# A nanobody against an Lrp/AsnC family regulator: what each mutation does at the interface

The target is an Lrp/AsnC family transcriptional regulator from the TACK group of archaea, possibly a single domain of the full protein. Proteins of this family bind DNA, and many respond to amino acids.

Target sequence: MEEKIVAYALLNISVGKEYDVINKLNTIENVAEAHIVYGEYDVVIKIEAPTLKSLEKTVMAIRKIPGVIRSTTLIST

The site runs along one continuous stretch of the target. It starts at the end of a helix (Asn23 to Thr27), passes through a loop (Ile28 to Val31) and enters a strand (Ala32 to His35). Lys64, Ile65 and Pro66 lie beside it. The surface is mixed: polar and charged side chains such as Asn26, Lys24 and Glu33 sit among greasy ones such as Leu25, Ile28 and Val31.

The binder is a nanobody, numbered sequentially along the chain shown.

Starting design: QVQLVESGGGLVQAGGSLRLSCAASGFTSSNLATHWYRQAPGKEREWVAAIDSSEGYTHYADSVKGRFTISRDNAKNTVYLQMNSLKPEDTAVYYCNVKERTRSGRFPQYWGQGTQVTVSA

Predicted complex (target, then binder):
Amino acid sequence: MEEKIVAYALLNISVGKEYDVINKLNTIENVAEAHIVYGEYDVVIKIEAPTLKSLEKTVMAIRKIPGVIRSTTLIST
Amino acid sequence: QVQLVESGGGLVQAGGSLRLSCAASGFTSSNLATHWYRQAPGKEREWVAAIDSSEGYTHYADSVKGRFTISRDNAKNTVYLQMNSLKPEDTAVYYCNVKERTRSGRFPQYWGQGTQVTVSA
């Protein structure tokens, strides 16, 4: 495949909703990895998108999952 | 061995309906998401719809919302795409895609071979 934009979404999730959110991530295009983590964030998501437009759509779809409180996106260069 | 078998494609007049099926076998995980993609000649592959395996969480591309419905029959391990109010621009090869969620945090994906849908004016 062609070059992809790599980004990381850092999520804060409602207490007790971590599994519910992670179980829905495979319905979202461009999600390559997701991990429950400890610290300031609850879940880290690796996104591989073909364009900035599709990256934005992926990020918005993640933010709409019930249980996601906050999402911060870091785009890799 | 993982297998995805699409069926239900064909020729239909504009305004008509078709139901596509994607039968999945060989998966060890119960947490699967099924996607439909389509590709018209000379165009990039386009995402159409997705459904999860547990709660029936669905979402659709804007171009098909209100016309297409994705559903799952858990007893048959089969996902359906009900396509109503078909238009000539819906003509494409439709692909079933399954994304598995593993304990390692990765989402390996699997593709079917596709089924042709042709909508005549």

In the starting model, CDR1 and CDR2 cover the helix end, where binder Glu55 forms a salt bridge with target Lys24. CDR3 runs along the strand, with binder Phe107 packed over several target residues and the backbone of binder Gly105 hydrogen-bonded to the backbone of target Ala34. Both chains have a His35, so the text always says which is meant.

Every structure and every change in binding described here comes from a structure prediction model's own judgement of the interface; nothing is measured. Each mutant is compared with the incumbent, the best design so far.

## 1. Ala33Gly

Ala33Gly, in CDR1, gives a much better predicted binder and becomes the incumbent. Ala33 packs against target Asn26 and Thr27; Gly33 has no side chain and makes only slight contact with them. Nearby, binder Asn31 now packs on target Asn23 and Lys99 on Asn26, although Lys99 loses a backbone hydrogen bond to Asn26 and Phe107 loses its packing on Ala32. Perhaps the smaller residue lets the neighbouring loops settle closer to the helix end.

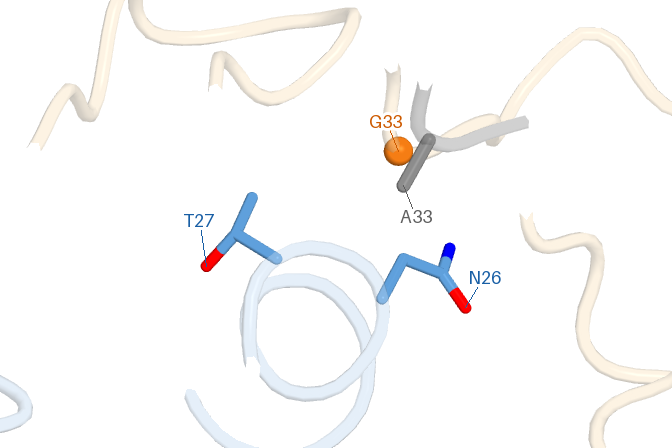
Binder mutation Ala33Gly beside target Asn26 and Thr27, with the old side chain in gray, the new residue in orange and the target in blue. In every panel, a dashed line is a polar contact in that particular model; the description keeps to bonds found in a majority of the models.

## 2. His35Leu

The mutant carrying His35Leu, in CDR1, is a poorer predicted binder, and the incumbent stays. The His35 side chain hydrogen-bonds to the backbone of target Asn26 and packs on Thr27. Leu35 keeps the packing but not the hydrogen bond, as expected of a side chain with no polar group. Binder Lys99 gains a hydrogen bond to the backbone of Ile28, which evidently does not make up the difference in the model.

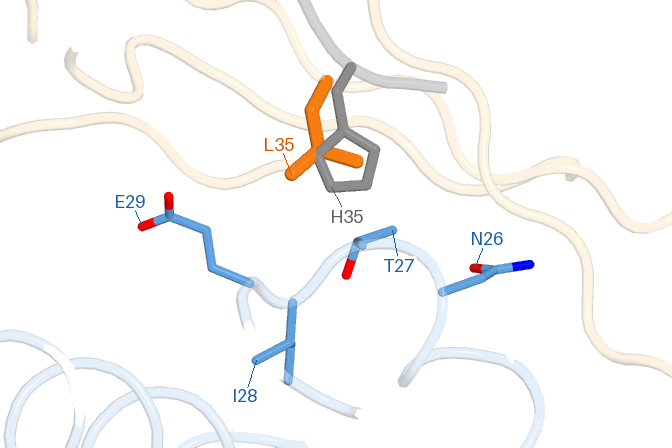
Binder mutation His35Leu, with target Asn26, Thr27, Ile28 and Glu29.

## 3. His35Leu and Gly105Ala

Pairing His35Leu with Gly105Ala, in CDR3, makes a much poorer predicted binder, so the incumbent is kept. Leu35 again gives up the hydrogen bond to Asn26. Ala105 keeps the backbone pairing with target Ala34, and its new methyl group packs on target His35. Binder Asn31 loses its packing on Asn23, and Arg101 its hydrogen bond to the backbone of Ala34. As His35Leu alone costs less, the added methyl group probably does further harm on this background.

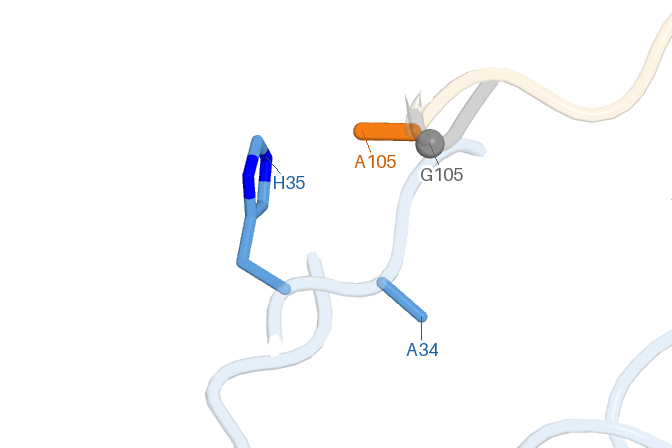
Binder mutation Gly105Ala, with target Ala34 and His35.

## 4. Tyr57Pro and Gly105Ser

With Tyr57Pro in CDR2 and Gly105Ser in CDR3, the mutant is a much poorer predicted binder and is not carried forward. In the incumbent, Tyr57 lies against target Lys24, Ile65 and Pro66, while Gly105 pairs with the Ala34 backbone. The model does not settle on a placement for the mutant, so its new contacts cannot be read. Proline lacks the aromatic ring that covers this patch, a plausible part of the loss, but the two mutations are not separated.

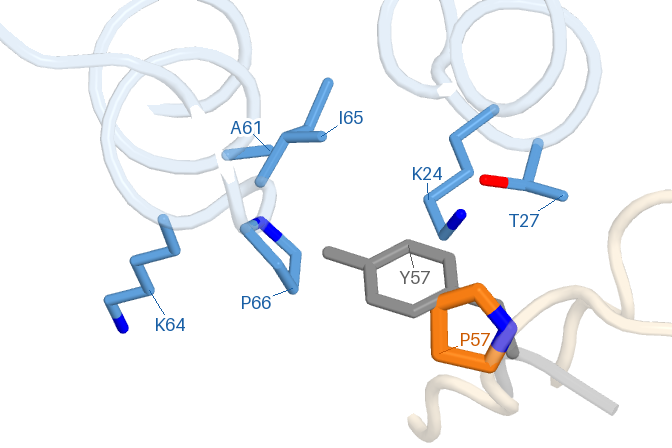
Binder mutation Tyr57Pro, laid onto the earlier design's pose, with target Lys24, Thr27, Ala61, Lys64, Ile65 and Pro66.

## 5. Arg106Gln and Phe107Arg

Arg106Gln and Phe107Arg, neighbours in CDR3, together yield a much poorer predicted binder; the incumbent remains. Arg106 only grazes target Ala32 and Glu33, whereas Phe107 packs on Leu25, Asn26, Val31, Glu33 and Ala34 and pairs through its backbone with Ala32. The mutant's pose is too uncertain to interpret. Replacing a large aromatic ring with a charged chain beside Leu25 and Val31 is the likelier problem, though the pair is tested only together.

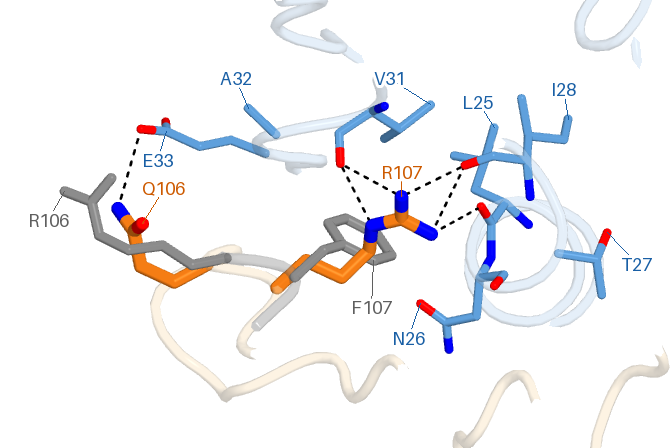
Binder mutations Arg106Gln and Phe107Arg, with target Leu25, Asn26, Thr27, Ile28, Val31, Ala32 and Glu33.

## 6. Leu32Tyr and Arg106Phe

Leu32Tyr in CDR1 and Arg106Phe in CDR3 leave predicted binding essentially level, and the incumbent holds its place. Residue 32 lies at the edge of the site and makes slight contact with target Asn26 either way. Phe106 packs on Glu33, which Arg106 only grazes. Against that, binder Asn31 loses its hydrogen bond to Asn26 and Lys99 its packing there. The gain and the losses may roughly cancel.

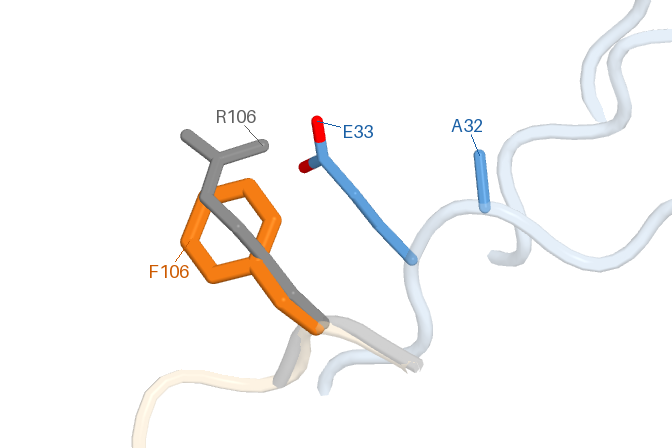
Binder mutation Arg106Phe, with target Ala32 and Glu33.

## 7. His35Leu, Arg101Ser and Gly105Ala

Combining His35Leu, Arg101Ser and Gly105Ala gives a poorer predicted binder, which does not displace the incumbent. Leu35 loses the hydrogen bond to the Asn26 backbone, and Ala105 keeps its backbone pairing while packing on target His35. Arg101, which packs on Ile22 and reaches the Ala34 backbone, becomes a serine hydrogen-bonded to Asn26. Lys99 gains hydrogen bonds to the backbones of Ile28 and Val31; Phe107 loses its packing on Glu33. The drop is smaller than for His35Leu with Gly105Ala alone, a hint that Ser101 is tolerated or even helpful.

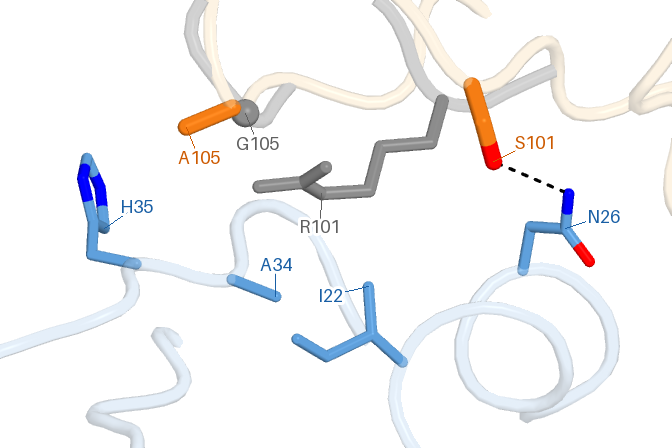
Binder mutations Arg101Ser and Gly105Ala, with target Ile22, Asn26, Ala34 and His35.

## 8. Gly105Ala

Taken alone, Gly105Ala still produces a much poorer predicted binder, and the incumbent stands. Gly105 sits where CDR3 runs beside the target strand, its backbone bonded to that of Ala34. The mutant has no dependable pose, so the fate of that bond is unknown. Since only a methyl group is added, lack of room at this position is a reasonable inference.

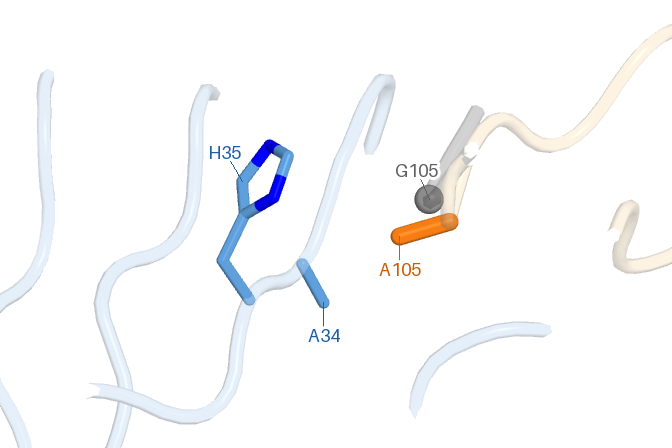
Binder mutation Gly105Ala, with target Ala34 and His35.

## 9. Gly105Phe

Gly105Phe makes for a much poorer predicted binder, leaving the incumbent in place. The starting contact is the same backbone pairing with Ala34, and once more the model offers no trustworthy placement. A large aromatic ring fares no better here than a methyl group, which fits a position that is short of space.

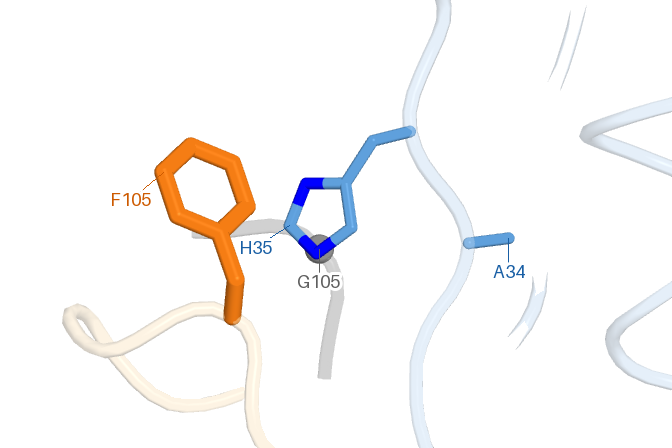
Binder mutation Gly105Phe, with target Ala34 and His35.

## 10. Leu32Thr, Asp52Ser and Ser54Ile

Leu32Thr in CDR1, with Asp52Ser and Ser54Ile in CDR2, gives a better predicted binder, and all three mutations enter the incumbent. The contacts say little about why. Thr32 touches Asn26 as lightly as Leu32 does; Ser52 makes slight contact with Asn23, Asn26 and Thr27, where Asp52 grazes Lys24 and Thr27; residue 54 has no steady contact before or after. The gain belongs to the set, as no mutant separates its members.

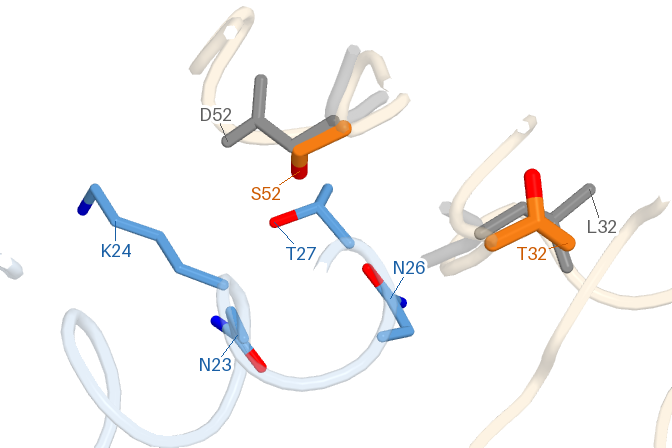
Binder mutations Leu32Thr and Asp52Ser, with target Asn23, Lys24, Asn26 and Thr27.

## 11. Gly105Trp and Phe107Ser

Gly105Trp and Phe107Ser, both in CDR3, result in a much poorer predicted binder, and the incumbent is unchanged. One mutation puts a very large side chain where glycine pairs with Ala34; the other removes the ring that packs on Leu25, Asn26, Val31, Glu33 and Ala34. The mutant's pose is unreliable. Serine is too small and polar to replace phenylalanine's greasy surface, but either mutation could account for the result.

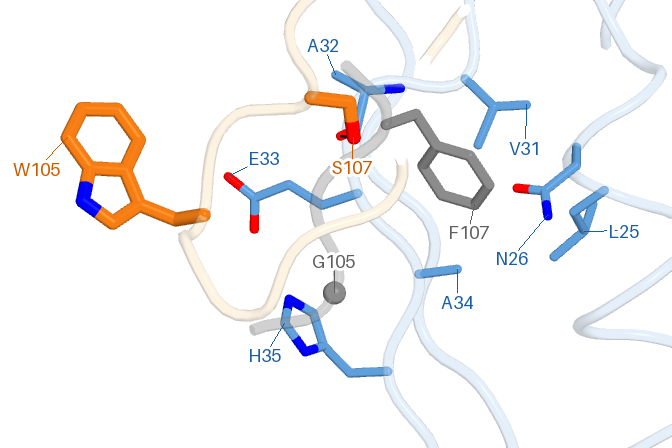
Binder mutations Gly105Trp and Phe107Ser, with target Leu25, Asn26, Val31, Ala32, Glu33, Ala34 and His35.

## 12. Asn31Tyr, Tyr57Glu and Ser104Arg

The mutant with Asn31Tyr in CDR1, Tyr57Glu in CDR2 and Ser104Arg in CDR3 is a much poorer predicted binder and is set aside. Asn31 hydrogen-bonds to target Asn23 and Asn26, Tyr57 packs on Lys24 and Pro66, and Ser104 just reaches His35 of the target. None of the replacements has a clear modelled position. Glu57 brings a negative charge near Lys24 but loses the aromatic surface, and the charge evidently does not rescue this combination.

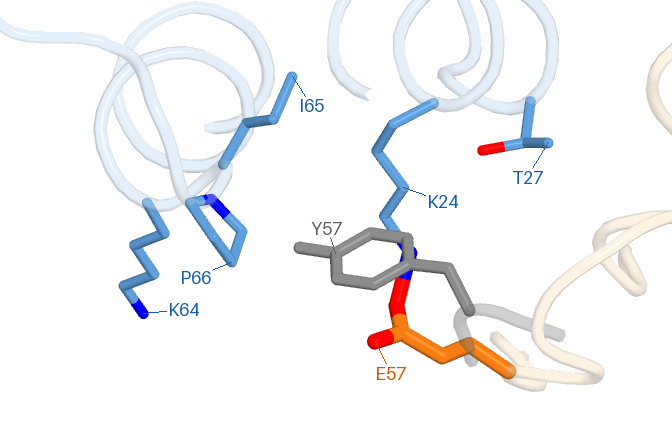
Binder mutation Tyr57Glu, with target Lys24, Thr27, Lys64, Ile65 and Pro66.

## 13. Ile51Thr, Arg101Asp and Phe107Val

Ile51Thr in CDR2, plus Arg101Asp and Phe107Val in CDR3, add up to a much poorer predicted binder; the incumbent survives. Residue 51 touches Thr27 lightly in both versions. Asp101 merely grazes Asn26, giving up Arg101's packing on Ile22 and its bond to the Ala34 backbone. Val107 keeps the backbone pairing with Ala32 but packs on that residue alone. Binder Arg103 gains a hydrogen bond to Asn23. Valine's smaller surface is a likely contributor, though not an isolated one.

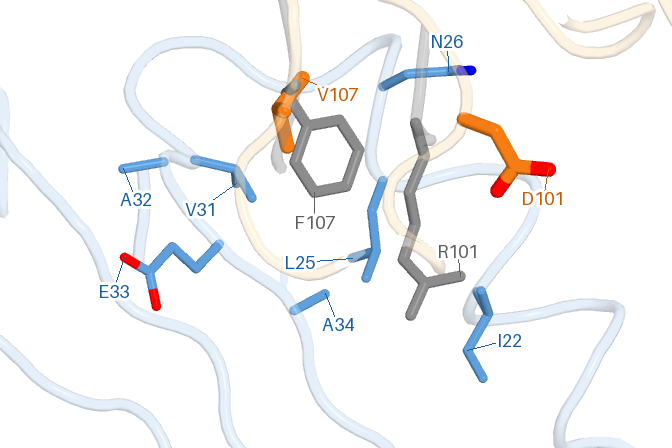
Binder mutations Arg101Asp and Phe107Val, with target Ile22, Leu25, Asn26, Val31, Ala32, Glu33 and Ala34.

## 14. Gly105Ala on the newer incumbent

Retested on a background with Thr32, Ser52 and Ile54, Gly105Ala is again a much poorer predicted binder, and the incumbent stays. This time the pose is readable. The backbone pairing with Ala34 survives and Ala105 packs on target His35, but Arg101 loses its hydrogen bond to the Ala34 backbone. The extra methyl group probably disturbs how CDR3 lies on the strand, even with the pairing intact.

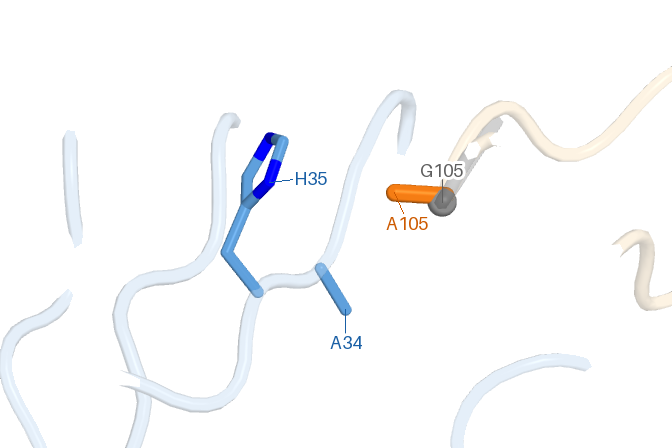
Binder mutation Gly105Ala on the newer background, with target Ala34 and His35.

## 15. Gly33Ser, Lys99Leu and Gly105Ser

Gly33Ser in CDR1, with Lys99Leu and Gly105Ser in CDR3, forms a much poorer predicted binder, so nothing is carried forward. Gly33 only brushes Asn26 and Thr27, Lys99 packs on Asn26, and Gly105 holds the backbone pairing with Ala34. The mutant has no clear pose. Two glycines gain side chains at once, and crowding is a fair suspicion, but the share due to each mutation is unknown.

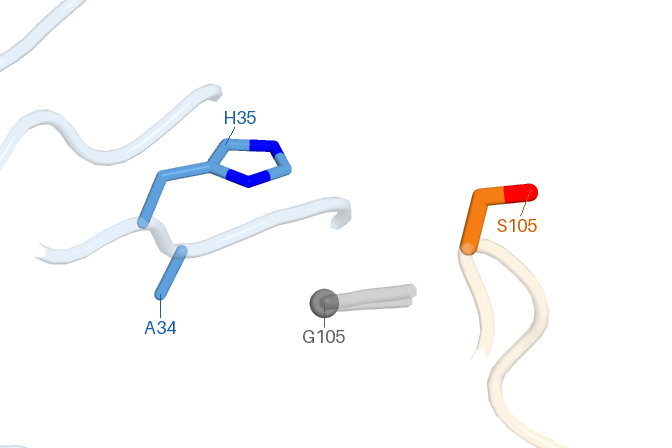
Binder mutation Gly105Ser, laid onto the earlier design's pose, with target Ala34 and His35.

## 16. Glu55Gly, Tyr57Thr and Gly105Thr

Put together, Glu55Gly and Tyr57Thr in CDR2 and Gly105Thr in CDR3 give a much poorer predicted binder, and the incumbent is retained. Glu55 forms a salt bridge with Lys24 and packs on Asn23, though it also sits near the like-charged Asp20 of the target. Tyr57 packs on Lys24 and Pro66. Glycine cannot supply the charge, nor threonine the ring. With the pose unresolved, the loss cannot be divided among the three.

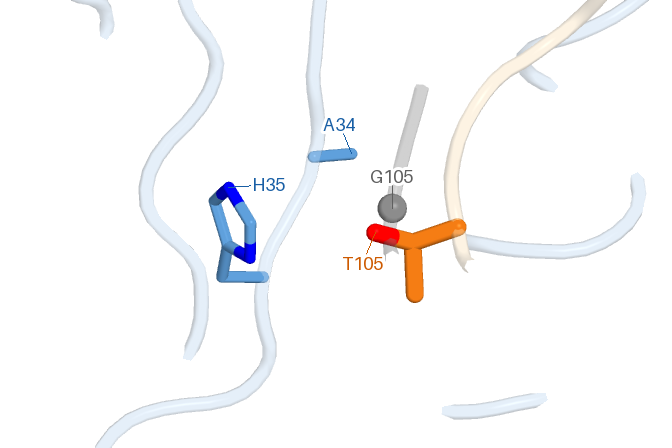
Binder mutation Gly105Thr, laid onto the earlier design's pose, with target Ala34 and His35.

## 17. Phe107Leu

Phe107Leu on its own is a poorer predicted binder, and the incumbent keeps its phenylalanine. Leu107 retains the backbone pairing with Ala32 and packs on Asn26, Val31, Ala32 and Glu33, but no longer on Leu25 or Ala34. Lys99 gains hydrogen bonds to the backbones of Ile28 and Val31. Leucine is greasy too, so the loss suggests that the size or aromatic character of phenylalanine also matters.

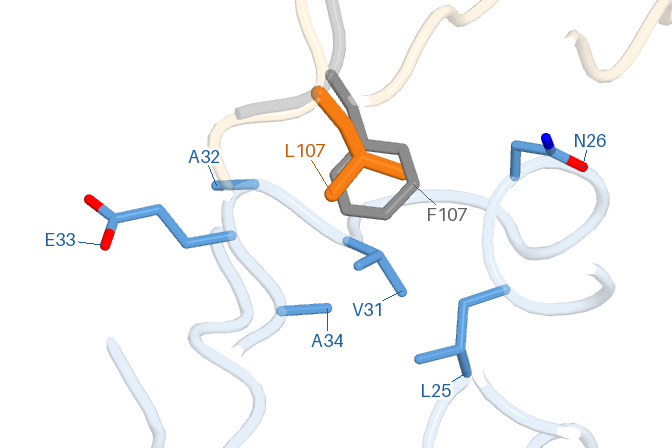
Binder mutation Phe107Leu, with target Leu25, Asn26, Val31, Ala32, Glu33 and Ala34.

## 18. Tyr57Trp, Lys99Ser and Phe107Lys

Tyr57Trp in CDR2, with Lys99Ser and Phe107Lys in CDR3, proves a much poorer predicted binder and leaves the incumbent as it is. Trp57 preserves an aromatic ring near Lys24 and Pro66, Ser99 shortens a side chain that packs on Asn26, and Lys107 replaces the broad packing of Phe107 with a charge. The pose cannot be trusted. A charged chain is a poor match for Leu25 and Val31, which may explain much of the drop.

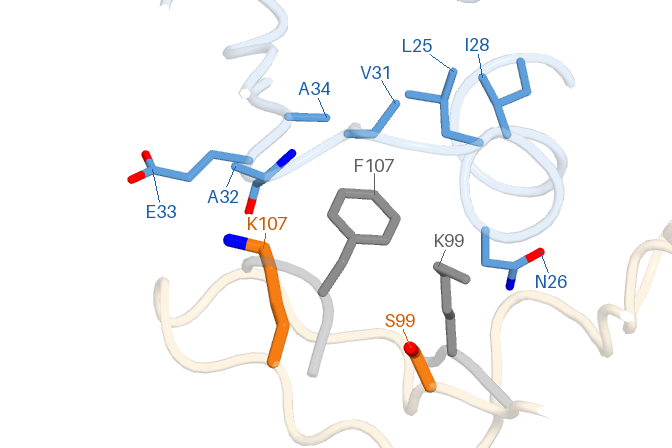
Binder mutations Lys99Ser and Phe107Lys, laid onto the earlier design's pose, with target Leu25, Asn26, Ile28, Val31, Ala32, Glu33 and Ala34.

## 19. Glu55Asp and Arg101Ser

Glu55Asp in CDR2 and Arg101Ser in CDR3 together make a better predicted binder, and both join the incumbent. Asp55 keeps the salt bridge with Lys24 but gives up packing on Asn23 and Lys24; it also no longer sits close to the like-charged Asp20. Ser101 exchanges Arg101's packing on Ile22 and its bond to the Ala34 backbone for a hydrogen bond to Asn26. Phe107 now packs on Ala32 instead of Glu33. Relief from the repulsion near Asp20 may help, but the two mutations are not tested apart.

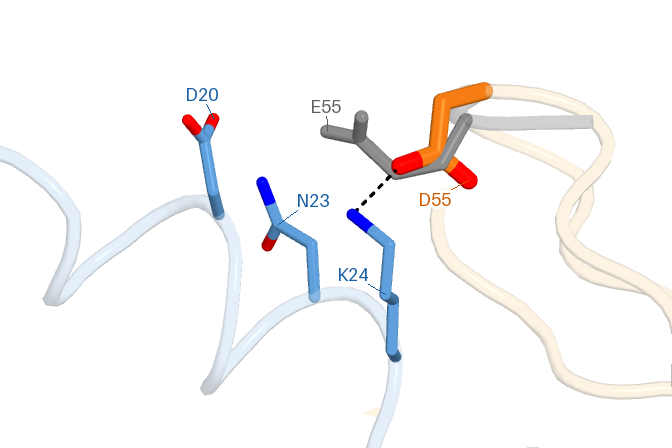
Binder mutation Glu55Asp, with target Asp20, Asn23 and Lys24.

## The final design

The last incumbent is the overall best, and a much better predicted binder than the starting design. It carries Leu32Thr, Ala33Gly, Asp52Ser, Ser54Ile, Glu55Asp and Arg101Ser. In its confident model, Ile54 packs on target Asn23, a contact not seen when that mutation first appears.

Final design: QVQLVESGGGLVQAGGSLRLSCAASGFTSSNTGTHWYRQAPGKEREWVAAISSIDGYTHYADSVKGRFTISRDNAKNTVYLQMNSLKPEDTAVYYCNVKESTRSGRFPQYWGQGTQVTVSA

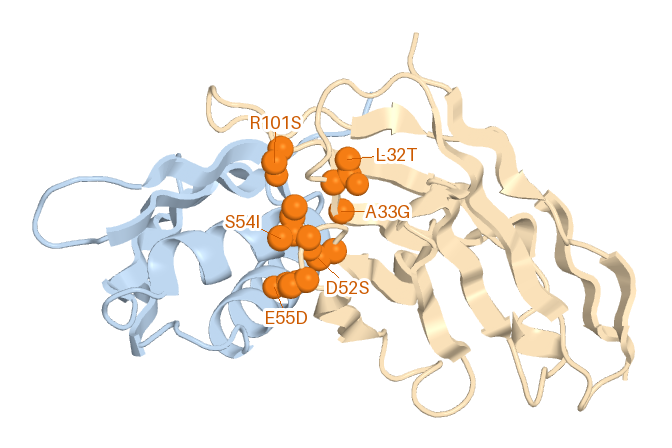
The whole final complex, with the target in pale blue, the binder in pale orange and the side chains that differ from the start as orange spheres.

## What this target wants from a binder

The predictions favor a binder that lays CDR3 along the target strand and closes CDR1 and CDR2 over the helix end. The clearest demand is at position 105, which should stay glycine: alanine fails alone on two backgrounds, phenylalanine fails alone, and serine, threonine and tryptophan appear only in losing combinations. Position 107 calls for a large aromatic side chain over Leu25, Asn26 and Val31. Leucine alone is poorer, and the mutants with valine, serine, lysine or arginine there do much worse, though always with other changes.

In CDR1, glycine suits position 33, and position 35 wants a side chain that can both hydrogen-bond to the Asn26 backbone and pack on Thr27, as histidine does. In CDR2, a negative charge at 55 answers Lys24, and aspartate seems to do so without crowding Asp20. Tyrosine at 57 is worth keeping against Lys24, Ile65 and Pro66, although its replacements are only ever tested alongside other mutations. Serine at 101, bonded to Asn26, looks promising on similarly indirect evidence, as does the set of Thr32, Ser52 and Ile54.

What to avoid, then, is any side chain at 105, a charged or small residue at 107, and a purely greasy one at 35.